Shaping a minibinder for a nucleotidyl transferase domain

The target is a polymerase nucleotidyl transferase domain-containing protein from Geosporobacter ferrireducens: MRNFKREIENLKEGIARRFHPKAIVVFGSCAAGTATEKSDIDLCVIIETDNKRKLNGVMSEYIYAEDGLDFDQPVDLLIYTPEEWDKHVKTPGSFANLIEKKGEMIYG

The starting binder has 66 residues: NKKIKKLEKYIKRLILVIKKLRKRLAKQPPPPPDNIDDAIRNQITNLESILRRFKEELFKLLKENA

The two are predicted to dock like this:
């Protein structure tokens, strides 16, 4: 079992400093405590933007190309605006509801 | 060369993430209320762009060290 605590802390700190999101939630196997050496890190970033497509590109460049983020794991990045998150977070069966119930808020 | 090894690691990592994201799109039950398929497709596009750039950089470094 791996928990990737150091890697997740580095991602949290880097993303928070660079992008100033409202919240970051880790979900998937890392949040469930079932991560292995082959697991990816699943991140949900709640952040105000008028262009999620462009922000995904800029954030992906930061995560994968920035020398300061020391991790080897695949990172799965999901972006919600606060309005989208609020719209879906209490809806059974939505991804936002699953993340709220099973994820761990690490920033915000 | 440490720079070459770092790029090889990053390339392998990106290939794995892209493969996982494509697998998620292929395994489609009816989508949830906040359908994220377009976000996954956009992320794949962005990651493929980064991957091409890393492969080009690796190729240049290998030529320089030949």
């Amino acid at each position: 079992m791996r928990n990737f605590k150091r890697e997740i802390e580095n991602l949290k700190e880097g993303i928070a400093r660079r992008f100033h999101p409202k919240a970051i939630v880790v979900f998937g196997s890392c949040a469930a405590g079932t991560a292995t050496e082959k697991s990816d890190i699943d991140l949900c970033v709640i952040i105000e933007t008028d262009n999620k497509r462009k922000l995904n590109g800029v954030m992906s460049e930061y995560i994968y190309a920035e020398d300061g983020l020391d991790f080897d794991q695949p990172v799965d990045l999901l972006i919600y605006t606060p309005e989208e998150w609020d719209k879906h977070v209490k809806t059974p069966g939505s991804f936002a509801n699953l993340i709220e119930k099973k994820g761990e808020m690490i920033y915000g | 060369n440490k720079k070459i090894k770092k790029l090889e690691k990053y390339i392998k990592r990106l290939i794995l993430v892209i493969k996982k994201l494509r697998k998620r799109l292929a395994k489609q039950p009816p989508p949830p209320p906040d359908n994220i398929d377009d976000a996954i497709r956009n992320q794949i596009t962005n990651l493929e762009s980064i991957l091409r750039r890393f492969k080009e950089e690796l190729f240049k470094l290998l030529k320089e060290n030949a």

The binder's two helices are joined by a proline-rich loop. Helix 1 runs past the target's Tyr64, Pro74 and an acidic stretch that includes Asp40, Asp42, Asp72 and Asp76. The loop lies by Tyr80 and Phe95, and helix 2 follows the target helix from Arg53 to Ala65. All structures and binding effects here are computed, not measured. Each mutant is compared with the parent, the best design so far.

1. What does Y10L do in helix 1, where the binder's Tyr10 only grazes the target's Tyr64? It is predicted to strengthen binding and becomes the parent. Leucine also just brushes Tyr64, so local contacts do not explain the gain. Elsewhere, the binder's Gln43 now meets the target's Asn56 and hydrogen-bonds to the backbone of Leu77.

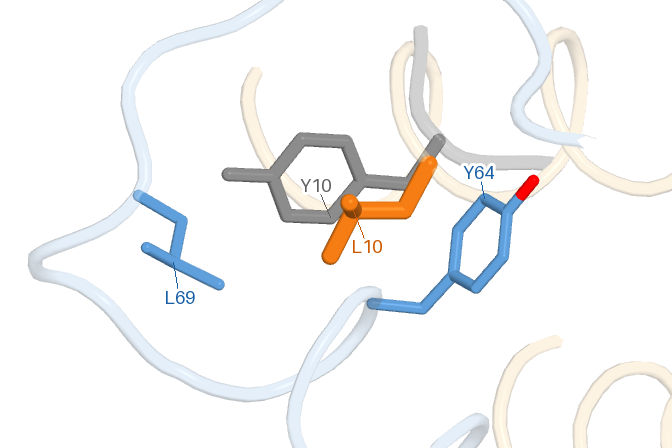
Y10L near Tyr64 and Leu69, with the old side chain gray, the new one orange and target residues blue. Each close-up shows one of several predicted models, with close polar atoms joined by dashes; some don't hold up in repeat predictions, and the text doesn't count them.

2. The binder's Lys20, in helix 1, forms a salt bridge with the target's Asp40. How does K20I fare? Predicted binding is improved, and the replacement is kept. Isoleucine lies against Asp40 and Pro74, while the binder's Arg24 takes up the pairing with Asp40. The design probably gains nonpolar contact while leaving that acid a partner.

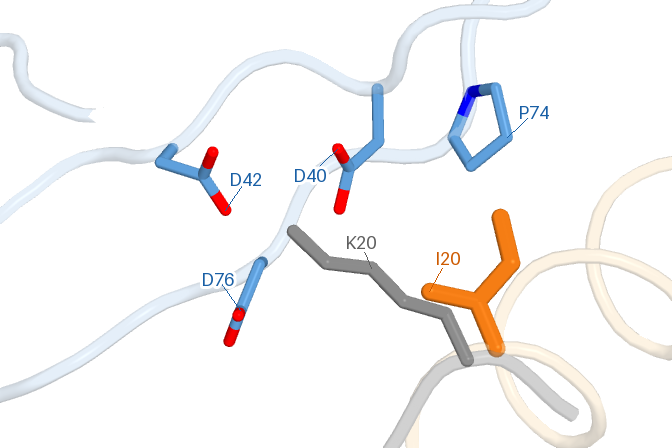
K20I beside the target's Asp40, Asp42, Pro74 and Asp76.

3. One turn along, the binder's Arg24 pairs with the target's Asp40, Asp42 and Asp76. What follows from R24K? This mutant is predicted to bind more strongly and takes over as parent. Lysine makes the same salt bridges, so the contacts do not reveal why it does better. Either side chain offers positive charge to the acidic cluster.

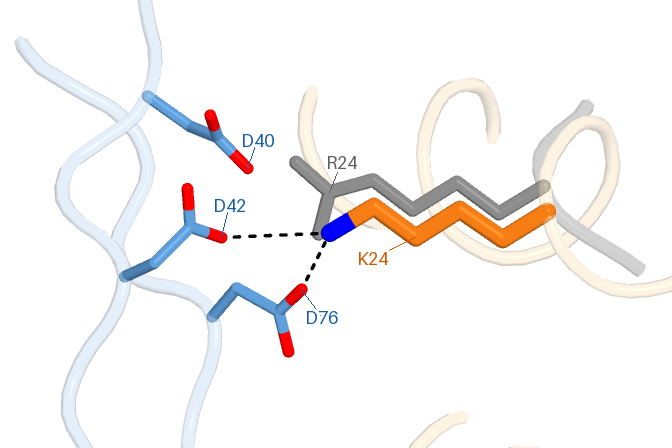
R24K with the target's Asp40, Asp42 and Asp76.

4. What happens with Q43R in helix 2, where the binder's Gln43 touches the target's Asn56 and hydrogen-bonds to the Leu77 backbone? Predicted binding is sharply reduced, and the parent stands. Arginine bonds to Ser60 and the Val75 backbone and pairs with Asp76, but gives up Asn56 and the Leu77 bond. Binder contacts with Tyr64 and Ser94 also slip, suggesting that the longer side chain disturbs the fit.

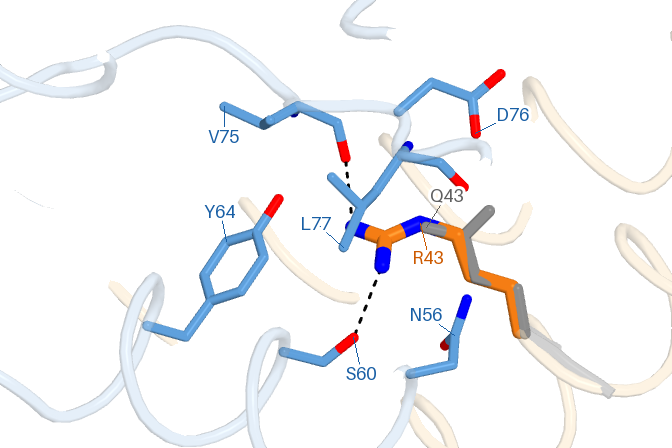
Q43R among the target's Asn56, Ser60, Asp76 and Leu77.

5. The binder's Leu16, in helix 1, rests on the target's Pro74. Does L16R make a difference? Predicted binding is essentially unchanged, so leucine stays. Arginine still touches Pro74 and adds a hydrogen bond to the Asp72 backbone. That bond may be too exposed to water to be worth much.

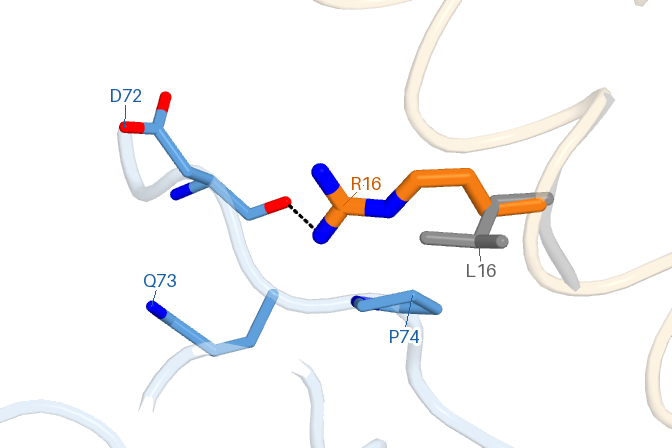
L16R near the target's Asp72, Gln73 and Pro74.

6. What about R13E, where the binder's Arg13 lies against the target's Tyr64, Phe71 and Asp72 and bonds to the backbone of Phe71 and Gln73? It is predicted to weaken binding and is dropped. Glutamate retains only the Asp72 contact. It likely suffers both from covering less surface and from bringing negative charge to an acidic loop.

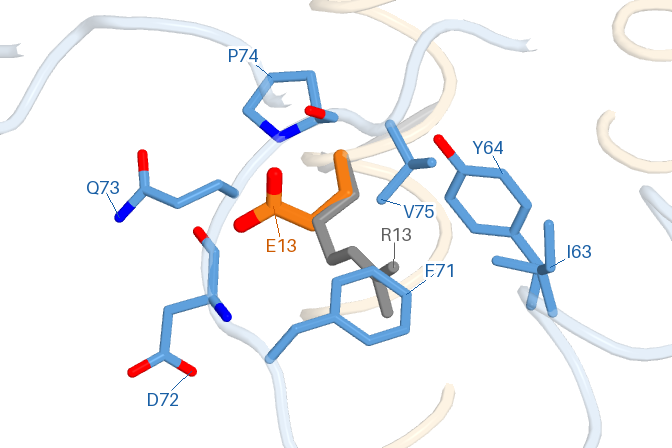
R13E beside the target's Tyr64, Phe71, Asp72 and Gln73.

7. How does the combination L10Y/L21Y/D34E/I36V perform? The binder's Leu10 and Leu21 skim the target's Tyr64 and Asp76, respectively, and Ile36 sits on Leu78 and Phe95. Its loop residue Asp34 nestles by His88 and Ser94, hydrogen-bonding to Tyr80 and the backbone of Phe95 and Ala96. Predicted binding is greatly reduced, and the mutant is discarded. It has no reliable modelled placement. Lengthening Asp34 could upset its bonds, but no single replacement can be blamed.

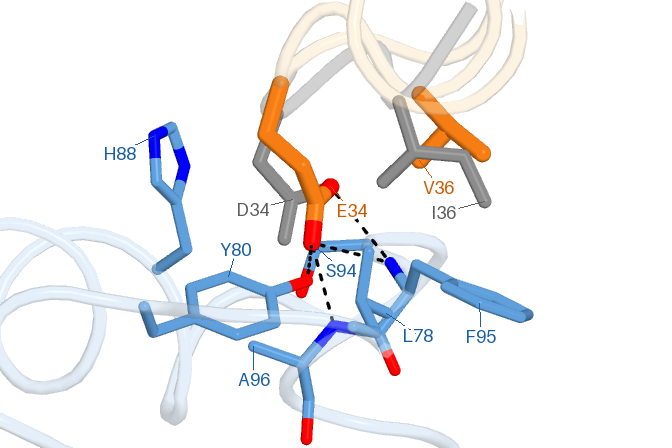
D34E/I36V near the target's Leu78, Tyr80, His88 and Phe95.

8. And R13L/N42Y/E57K/L61A? The binder's Arg13 holds the target loop around Phe71, and its Asn42 hydrogen-bonds to the target's Arg53. Glu57 and Leu61, further along binder helix 2, make no lasting contact. The set is predicted to strengthen binding and becomes the parent. Leu13 lies along the target from Phe71 to Pro74, Tyr42 covers the target's Lys52, Arg53 and Asn56, and Lys57 pairs with Glu66, while Ala61 stays uninvolved. Broader packing and better matched charge may both help, though the credit cannot be divided.

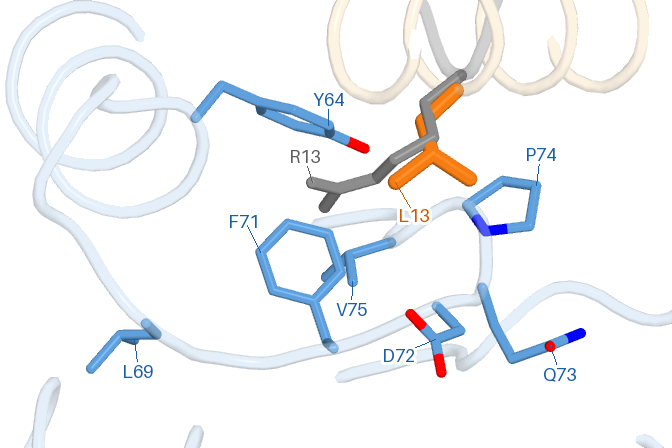
R13L with the target's Tyr64, Phe71, Asp72, Gln73 and Pro74.

9. The binder's Leu10 now touches the target's Tyr64 and Glu66. What does L10W bring? Predicted binding is about the same, and leucine is retained. Tryptophan contacts Tyr64, Ala65 and Phe71 and bonds to the Ala65 backbone, while the binder's Leu13 loses Pro74. These shifts may cancel. Since a large ring fits here, size alone is unlikely to explain the earlier result for tyrosine.

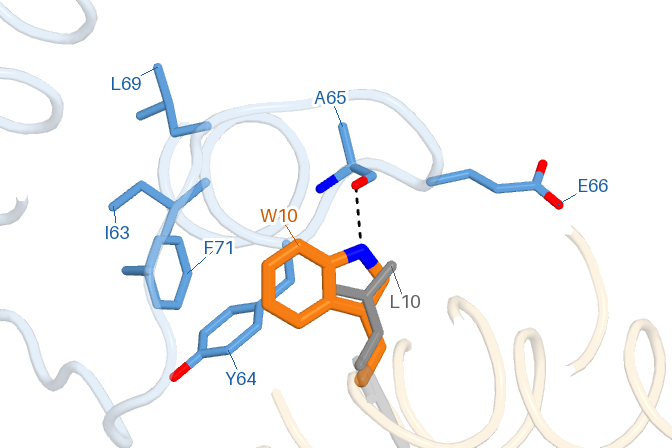
L10W beside the target's Tyr64, Ala65, Glu66 and Phe71.

10. At the start of helix 2, the binder's Ile36 sits on the target's Leu78 and Phe95. Where does I36R lead? Predicted binding hardly moves, and the parent stays. Arginine keeps Phe95 and trades Leu78 for a salt bridge with Asp76, apparently an even exchange.

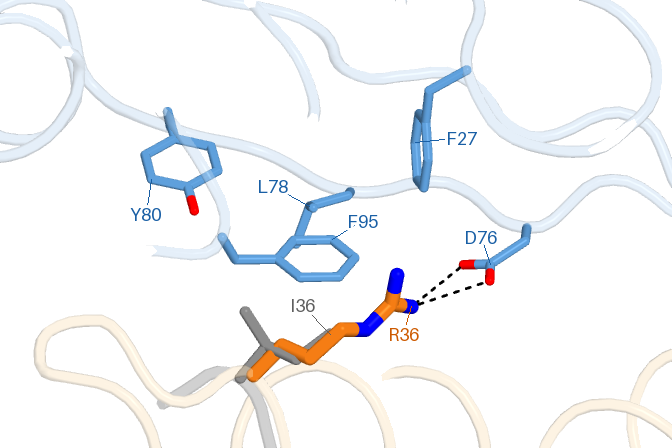
I36R near the target's Asp76, Leu78 and Phe95.

11. The binder's Gln43 now hydrogen-bonds to the target's Asn56 and rests against Leu77. What is the effect of Q43I? It is predicted to weaken binding severely and is rejected. No dependable arrangement of the complex emerges. Isoleucine is branched and has no side-chain donor or acceptor, so it may fit poorly and leave polar target groups unpartnered.

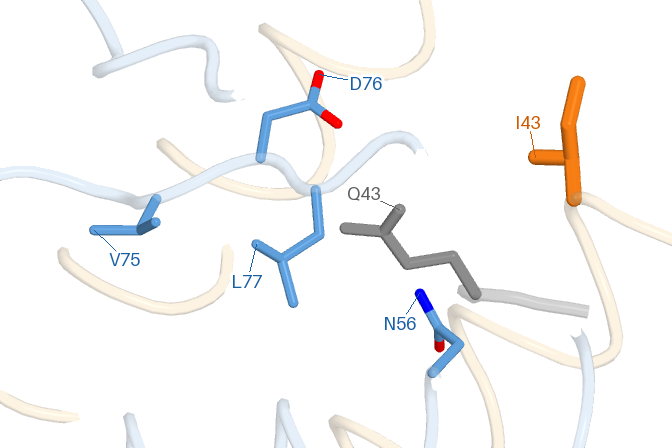
Q43I laid onto the parent's pose, by the target's Asn56 and Leu77.

12. Does P32S matter, in the loop where the binder's Pro32 touches the target's Ser94? Predicted binding is unchanged, and proline remains. Serine makes no consistent contact with the target, which suggests that this peripheral touch contributes little.

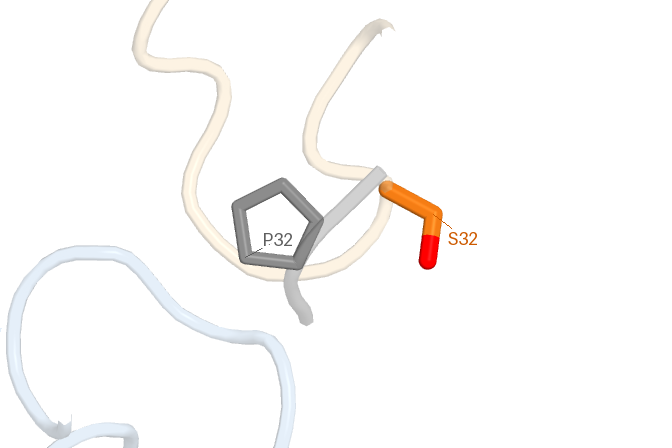
P32S, with the old binder laid onto the new pose and no target residue close enough to draw.

13. The binder's Lys9, in helix 1, pairs with the target's Asp70 and Asp72 and bonds to the Phe71 backbone. How does K9I turn out? Predicted binding is much reduced, so lysine stays. The mutant cannot be placed on the target with any certainty. Isoleucine offers neither charge nor a side-chain hydrogen bond, and this acidic loop probably depends on lysine as its partner.

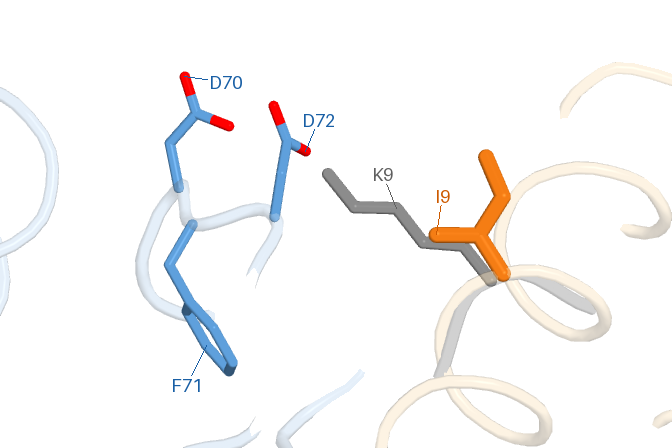
K9I laid onto the parent's pose, by the target's Asp70, Phe71 and Asp72.

14. What comes of Q43N, given the contacts of the binder's Gln43 with the target's Asn56 and Leu77? Predicted binding holds level, and glutamine is kept. Asparagine hydrogen-bonds to Asn56 and the Leu77 backbone. Set beside arginine and isoleucine, this suggests that the position wants a neutral amide, with some freedom in length.

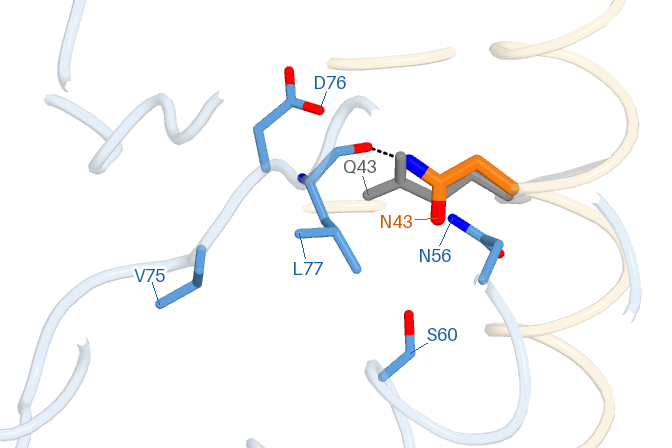
Q43N with the target's Asn56, Ser60 and Leu77.

15. In helix 2, the binder's Leu47 lies against the target's Tyr64. What does L47R do? It is predicted to weaken binding greatly and is set aside. Arginine bonds to Ser60 in place of touching Tyr64, and the binder's Asn46 and Pro32 lose their links to Asn56 and Ser94. A long, charged side chain seems ill suited to this nonpolar contact.

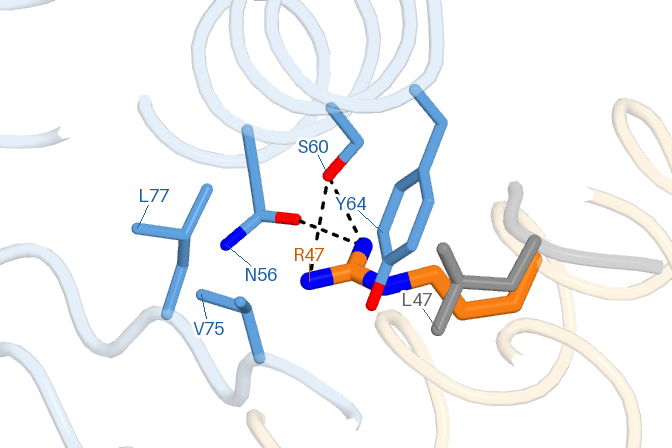
L47R among the target's Asn56, Ser60 and Tyr64.

16. How does I20F/K24F/D34I/Q43N compare? The binder's Ile20 touches the target's Asp40 and Pro74, Lys24 pairs with the acidic cluster, Asp34 bonds to Tyr80 and nearby backbone, and Gln43 bonds to Asn56. Predicted binding falls steeply, and the parent is unchanged. No trustworthy pose results. Q43N was tolerated alone, so suspicion falls on the others, which add bulk and remove charged groups, but their effects cannot be separated.

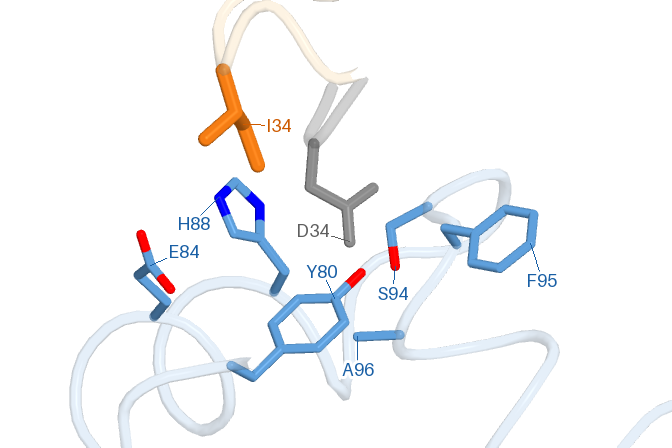
D34I laid onto the parent's pose, by the target's Tyr80, His88, Ser94 and Phe95.

The best design is mutant 8, which carries Y10L/R13L/K20I/R24K/N42Y/E57K/L61A relative to the start. It has a confidently modelled interface and is predicted to bind far more strongly than the starting binder: NKKIKKLEKLIKLLILVIKILRKKLAKQPPPPPDNIDDAIRYQITNLESILRRFKEKLFKALKENA

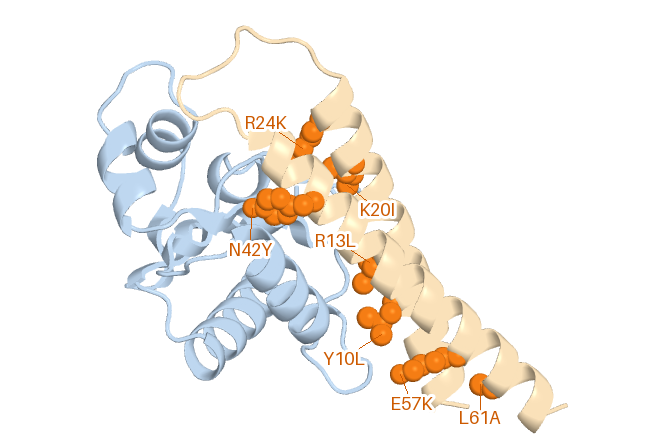
The final complex, with the target pale blue, the binder pale orange and side chains that differ from the start as orange spheres.

For this target, the predictions favor positive charge facing the acidic patches: the binder's Lys9 at the target's Asp70 and Asp72, and Lys24 at Asp40, Asp42 and Asp76. They favor nonpolar side chains at binder positions 20 and 47, against Pro74 and Tyr64, leucine or tryptophan at 10, and a neutral amide at 43 beside Asn56 and Leu77. The binder's Leu13, Tyr42 and Lys57 are supported only as part of a set. Its Asp34 looks worth preserving for its hydrogen bonds, though it was never replaced alone.

Binder positions 16, 32 and 36 tolerate the replacements tried. The predictions argue against glutamate at 13, isoleucine at 9 or 43, and arginine at 43 or 47, even where arginine makes new polar contacts.